Designing a Minibinder for an RNA 2',3'-Cyclic Phosphodiesterase

A phenylalanine on one strand of the target, surrounded by side chains from the starting minibinder, marks this site on the RNA 2',3'-cyclic phosphodiesterase of Thermoprotei. All structures and outcomes here are a model's predictions, plausible but never measured.

Target: MQKIRCFVSIDIEDPALVSNIVNFQVELKKLGINMKLVERENLHITLKFLGEISPTLLKEVTKLLHIIKFQPFNVRIVGVGAFPNIGNARVVWLGVKEGANELTMLQSIIDNNLVKLGFKKEKEYTPHVTIARIKDWSRRGRLRNFLEERTNLEFGEMRVTNFRLKQSILTSRGPIYRTLIEVPAAM

Starting binder: MEVLSPYEFNEILFKIRKKLMKYAKKNGYSKEERRELDDEFGKVYNPAMDAYKDAYMKQHGIKSIDEFYDIFENAAPVAQVKYGND

Computed backbone of the complex, before any changes:
């Protein structure tokens, strides 16, 4: 029995936006804090994590995702935060301003359809882009100061014209995300 | 005993944080005092997260910390901390 780790996402592919995020990641890395950066090709907004599912369930998920209709919309990536908080950061993430409501509505549509297949609904959803995992907590003050000065930083915009079902495949250098299906927005 | 999903784990902990921050703001904590309280929450959260990570990895046969964090980062909600905005 071979399970497939999947999630539904909006991938970050606008070149100017990607460039701005990568530039910020470079500045973050210059702090000299041990961290793992999310690869540029892996930048995304998660809509729903499915966990490890059977190939049979994957086929059912695929059928349900393909019938979802949604209109294209713009998102603006603005703000920097950390999980669980800036003083004890384990993960650094970027926020969404414009388009956050549309992402939330799309997530809710996906969530409501997938409950039919036994997936649990998420009670709260906050769109974000994870950009780094912090591996060294000994220098938390330096990271806190850096992030505090940049919490309202603007990274750019992109147009959402599709969402994707992704497979996560772990390698020694980190995850590789493979697109299983792409669901376009209405024209 | 089943280990909580990443979503369930974070939901519990972040509801507690949200209540602490509401209490602090209602009771006139300065911005700096709320930051310090949030840092103290992190000191409780971090050991809980490490214990959760170990239990989740063991139950699910996950051997790589990177694999756990790939799962966790995609599955869990994040708390919105509006830095500089009180």
């Amino acid at each position: 029995m071979q399970k497939i780790r999947c999630f539904v996402s909006i991938d970050i592919e606008d070149p100017a936006l990607v460039s701005n995020i990568v530039n910020f990641q470079v500045e973050l890395k210059k702090l000299g804090i041990n961290m793992k950066l999310v690869e540029r090709e892996n930048l995304h907004i998660t809509l729903k994590f499915l966990g490890e599912i059977s190939p049979t369930l994957l086929k059912e998920v695929t059928k349900l995702l393909h019938i979802i209709k949604f209109q294209p919309f713009n998102v603006r990536i603005v703000g920097v935060g950390a999980f669980p908080n800036i003083g004890n950061a384990r993960v650094v993430w970027l926020g969404v301003k414009e388009g956050a409501n549309e992402l939330t509505m799309l997530q809710s549509i996906i969530d409501n359809n997938l409950v039919k297949l036994g997936f649990k609904k998420e009670k709260e959803y906050t769109p974000h882009v994870t950009i780094a995992r912090i591996k060294d907590w000994s220098r938390r003050g330096r990271l806190r100061n850096f992030l505090e000065e940049r919490t309202n930083l603007e990274f750019g915009e992109m147009r959402v014209t599709n969402f994707r079902l992704k497979q996560s495949i772990l390698t020694s250098r980190g995850p590789i995300y493979r697109t299983l299906i792409e669901v376009p927005a209405a024209m | 005993m089943e280990v909580l999903s990443p979503y369930e784990f974070n939901e519990i902990l972040f509801k507690i944080r949200k209540k602490l921050m509401k209490y602090a703001k209602k009771n006139g904590y300065s911005k700096e005092e709320r930051r310090e309280l949030d840092d103290e929450f992190g000191k409780v959260y971090n050991p809980a997260m490490d214990a959760y990570k170990d239990a989740y990895m063991k139950q699910h046969g996950i051997k790589s910390i990177d694999e756990f964090y790939d799962i966790f980062e995609n599955a869990a909600p994040v708390a919105q901390v509006k830095y500089g905005n009180d």

That residue is the target's Phe83. Every swap is made in the binder, and each variant is compared with the current lead, initially the starting design.

1. Problem: What does changing tyrosine 83 to histidine in binder helix 3 do? Solution: Predicted affinity holds steady, and the lead stays. The tyrosine has no consistent partner and the histidine only grazes target Lys97, suggesting a peripheral position.

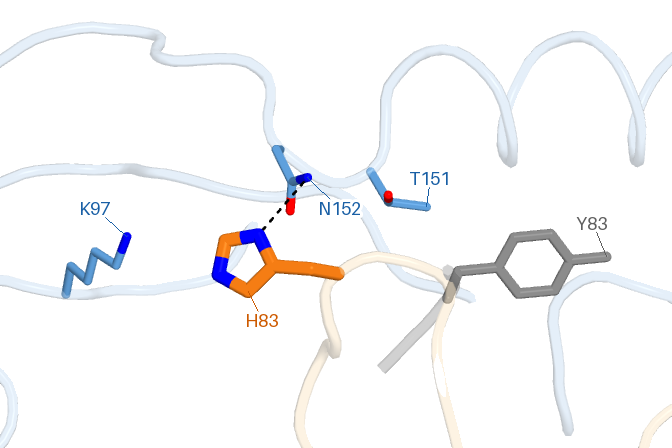
Tyrosine 83 to histidine near target Lys97, Thr151 and Asn152, with the old side chain gray, the new orange and target residues blue. In every panel, a dashed line is a polar contact in that particular model; the description keeps to bonds found in a majority of the models.

2. Problem: How do asparagine 46 to tyrosine (helix 2) and aspartate 66 to glycine (helix 3) fare together? Solution: They are expected to hurt and are dropped. Asn46 hydrogen-bonds to target Arg90 in the lead, while Asp66 makes only glancing contacts. The variant cannot be placed reliably, so the cause stays uncertain.

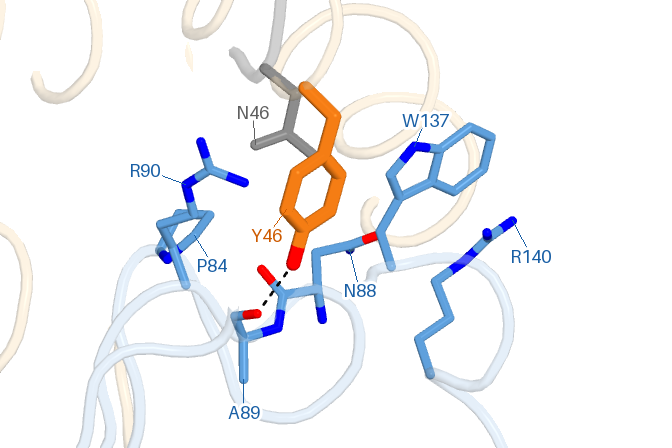
Asparagine 46 to tyrosine, with target Asn88, Arg90 and Trp137.

3. Problem: What follows from alanine 75 to glutamine in helix 3? Solution: The modelled interaction is about as strong, leaving the lead in place. Alanine rests against target Phe49, whereas glutamine finds no lasting partner, so that small contact seems dispensable.

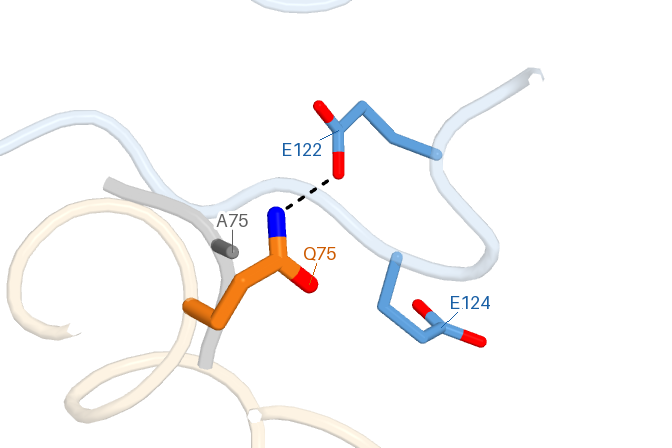
Alanine 75 to glutamine, with target Glu122 and Glu124.

4. Problem: What about aspartate 38 to valine (helix 2) with isoleucine 71 to tyrosine (helix 3)? Solution: Predicted affinity falls, and neither is kept. In the lead, Asp38 meets target Asn85, and Ile71 lies against target Arg5 and Phe49. With no trustworthy model of the new complex, neither swap can be singled out.

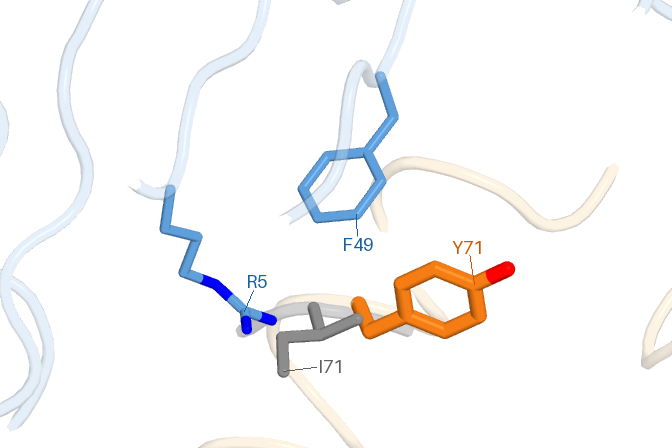
Isoleucine 71 to tyrosine, with target Arg5 and Phe49.

5. Problem: Does valine 78 to isoleucine in helix 3 matter? Solution: No real change is predicted, so valine stays. Both touch target His128, but isoleucine trades target Phe83 for Tyr125, apparently an even exchange of nonpolar contact.

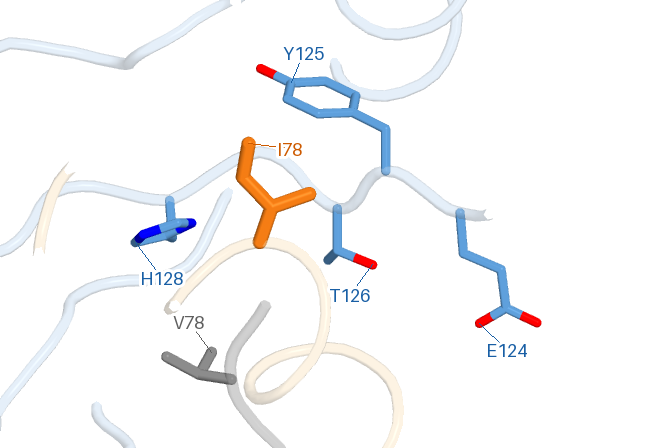
Valine 78 to isoleucine, with target Tyr125 and His128.

6. Problem: What comes of aspartate 50 to threonine (helix 2) plus phenylalanine 72 to tyrosine (helix 3)? Solution: This is a predicted loss, and the lead stands. Either ring at 72 sits against target Phe83, but neutral threonine cannot keep Asp50's salt bridge to target Arg90. That may explain it, though binder Glu8 also loses its bridge to target Lys120.

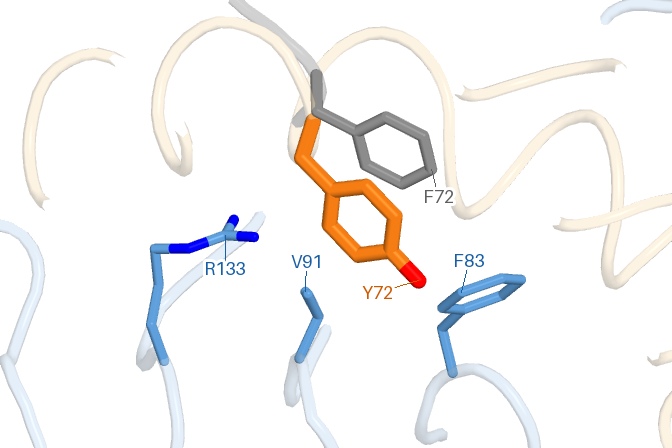
Phenylalanine 72 to tyrosine, with target Phe83, Val91 and Arg133.

7. Problem: How does methionine 49 to glutamine in helix 2 affect the complex? Solution: The modelled interaction gets stronger, making this the current lead. Methionine merely leans on target Arg90, while glutamine hydrogen-bonds to it. An amide oxygen probably suits arginine's charged tip better. Binder Asn46 also gains a bond to the backbone of target Asn88.

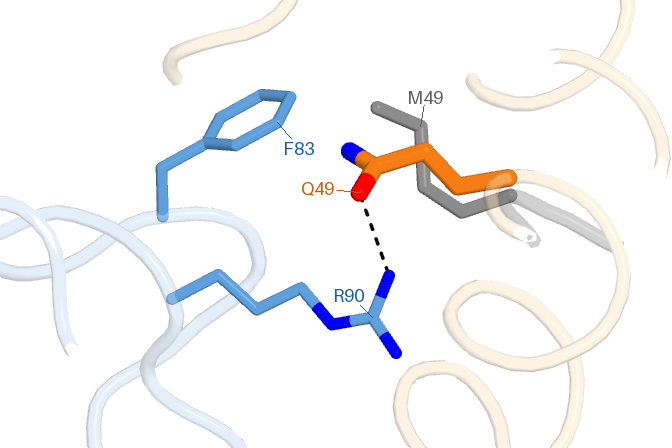
Methionine 49 to glutamine, with target Phe83 and Arg90.

8. Problem: What happens on changing proline 77 to methionine in helix 3? Solution: Predicted affinity rises, and the swap is carried forward. Proline only brushes target Thr126 and His128; methionine nestles against both and reaches Trp93. Its long, flexible side chain plausibly fills this aromatic-lined patch. The binder also shifts on the target, so the benefit may not be purely local.

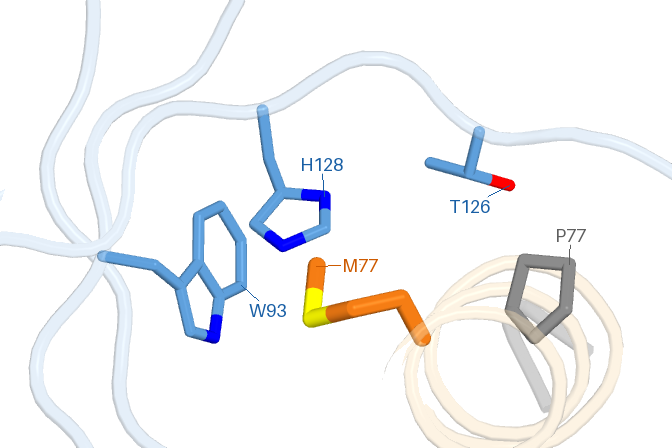
Proline 77 to methionine, with target Trp93, Thr126 and His128.

9. Problem: What is the effect of glutamate 67 to aspartate with isoleucine 71 to phenylalanine, both in helix 3? Solution: The pair is predicted to stabilize the complex and joins the lead. Asp67 forms a salt bridge to target Arg5 that Glu67 lacks in the previous lead, though both lie near the like-charged target Glu52. Phe71 extends isoleucine's contact with target Phe49 to Leu50 and Gly51. Charge pairing, broader packing or both could be responsible.

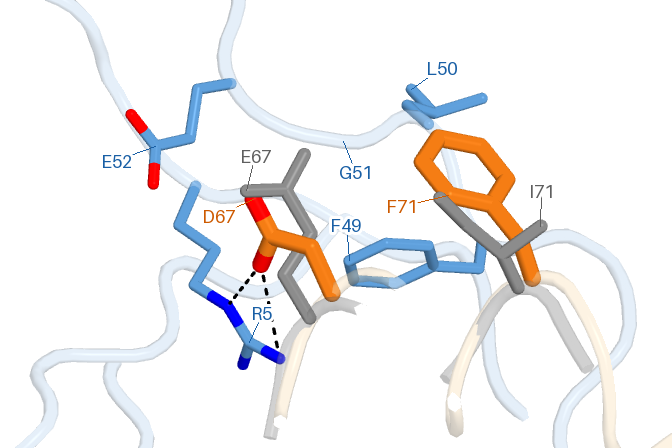
Glutamate 67 to aspartate and isoleucine 71 to phenylalanine, with target Arg5, Phe49, Leu50, Gly51 and Glu52.

10. Problem: How does methionine 77 to glutamate in helix 3 fare? Solution: A large predicted loss rules it out. The variant has no dependable placement, but putting a charge where methionine meets target Trp93, Thr126 and His128 likely costs both packing and the shedding of bound water.

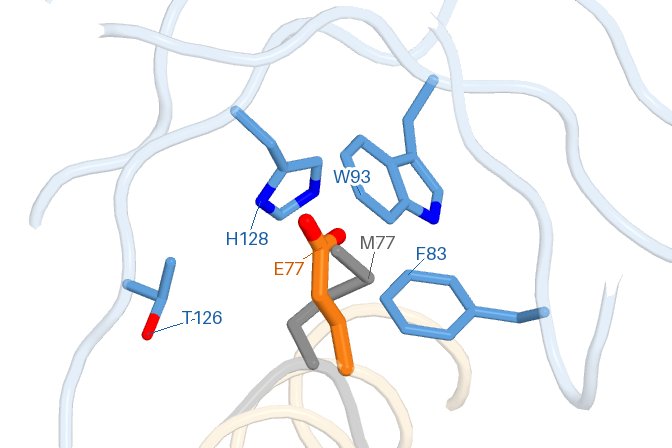
Methionine 77 to glutamate, with target Trp93, Thr126 and His128.

11. Problem: And valine 78 to histidine, in the same helix? Solution: Predicted affinity falls sharply, so valine remains. Valine now lies against target Glu124 and Tyr125; histidine leaves Tyr125 and hydrogen-bonds to Thr126. Binder Phe71, Glu73 and Met77 each lose a contact, suggesting that the polar ring unsettles the helix's fit.

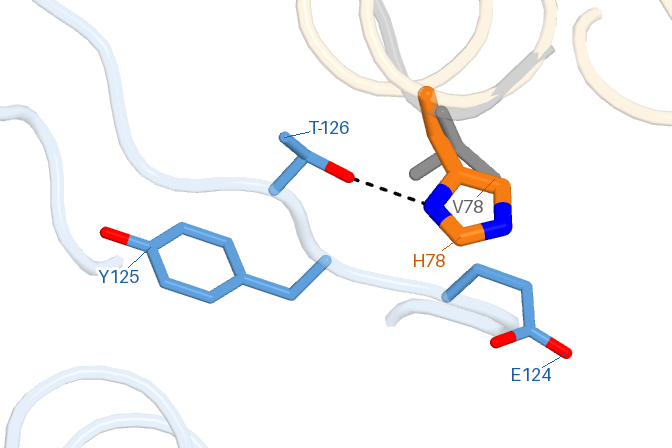
Valine 78 to histidine, with target Glu124, Tyr125 and Thr126.

12. Problem: What results from arginine 35 to lysine (helix 2) and aspartate 67 to asparagine (helix 3)? Solution: The modelled interaction gets much weaker, and both are discarded. Lys35 keeps the salt bridge to target Glu148 but stops packing against Arg144. Asn67 reduces the bridge with target Arg5 to a hydrogen bond. Binder Asn46 and Gln49 also lose their bonds to target Arg90, so the lost charge may be only part of the cause.

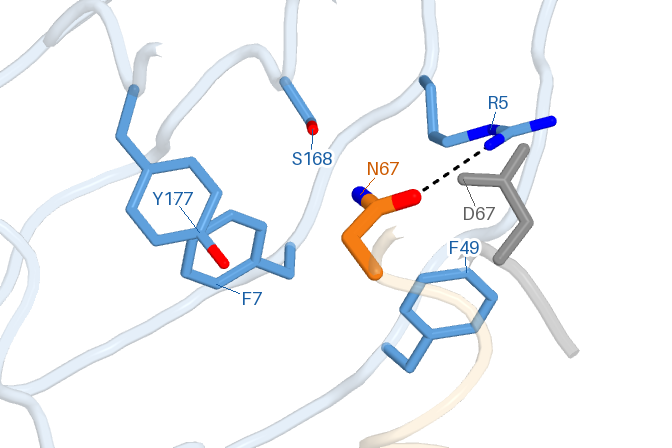
Aspartate 67 to asparagine, with target Arg5, Phe49 and Ser168.

13. Problem: What do methionine 77 to phenylalanine and glutamine 80 to phenylalanine do in helix 3? Solution: They are predicted to destabilize the complex severely and are set aside. Phe77 keeps methionine's partners. Phe80 still touches target Phe83 but cannot make glutamine's hydrogen bonds to target Trp93 and the backbone of Ala82 and Pro84. That makes position 80 the likelier cause, though it is not tested alone.

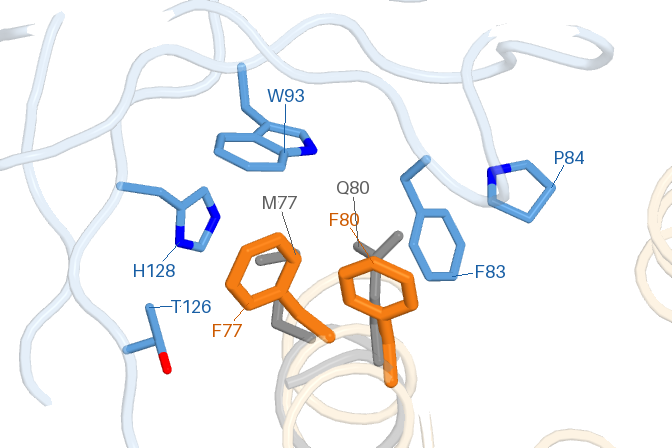
Methionine 77 to phenylalanine and glutamine 80 to phenylalanine, with target Phe83, Pro84, Trp93 and His128.

14. Problem: How about aspartate 39 to threonine (helix 2) with asparagine 74 to valine (helix 3)? Solution: These are expected to hurt badly, and the lead is retained. Thr39 offers target Arg144 a hydrogen bond in place of a salt bridge. Valine's nonpolar side chain cannot replace Asn74's bonds to the backbone of target Glu124 and Thr126. Both losses may contribute.

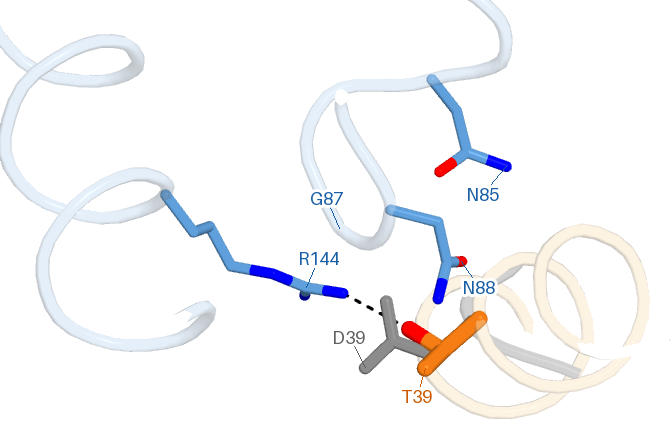
Aspartate 39 to threonine, with target Asn85, Asn88 and Arg144.

15. Problem: What does tyrosine 45 to phenylalanine in helix 2 change? Solution: Predicted affinity is much the same, and tyrosine stays. Both rings cover target Phe83 and Pro84, so the hydroxyl appears unnecessary.

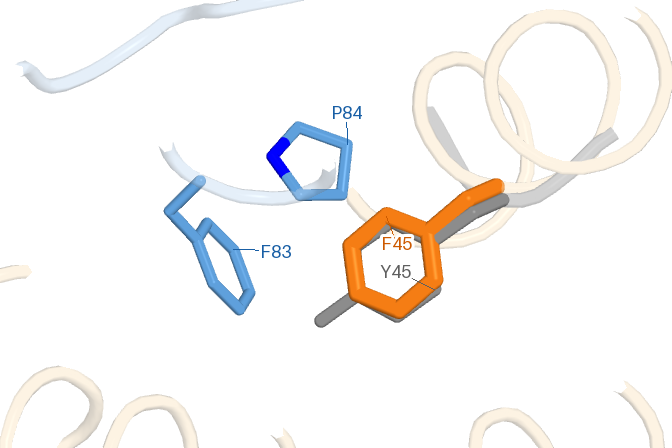
Tyrosine 45 to phenylalanine, with target Phe83 and Pro84.

The best design comes from variant 9 and carries Gln49, Asp67, Phe71 and Met77. Its predicted gain over the start is large, and its interface is modelled with confidence.

Final binder: MEVLSPYEFNEILFKIRKKLMKYAKKNGYSKEERRELDDEFGKVYNPAQDAYKDAYMKQHGIKSIDDFYDFFENAAMVAQVKYGND

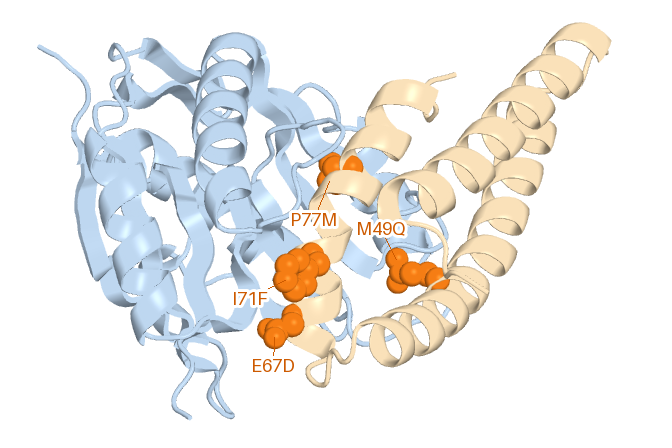
The final complex, with the target pale blue, the binder pale orange and changed side chains as orange spheres.

What does this target want? The predictions favor nonpolar cover for its aromatic residues: binder Phe14 and either tyrosine or phenylalanine at 45 over target Phe83 and Pro84, Met77 against target Trp93 and His128, and a compact hydrophobic residue at 78. Binder Phe71 on target Phe49 fits this pattern, though it is tested only in a pair.

The target's arginines favor acids and amides: binder Asn46, Gln49 and Asp50 at Arg90, binder Asp67 at Arg5, and binder Asp39 at Arg144. Binder Asn74 and Gln80 add hydrogen bonds to the target's backbone. The predictions argue against glutamate at 77 and histidine at 78 and, less certainly because those swaps come in pairs, against neutralizing these acids or replacing the amides with hydrophobic side chains.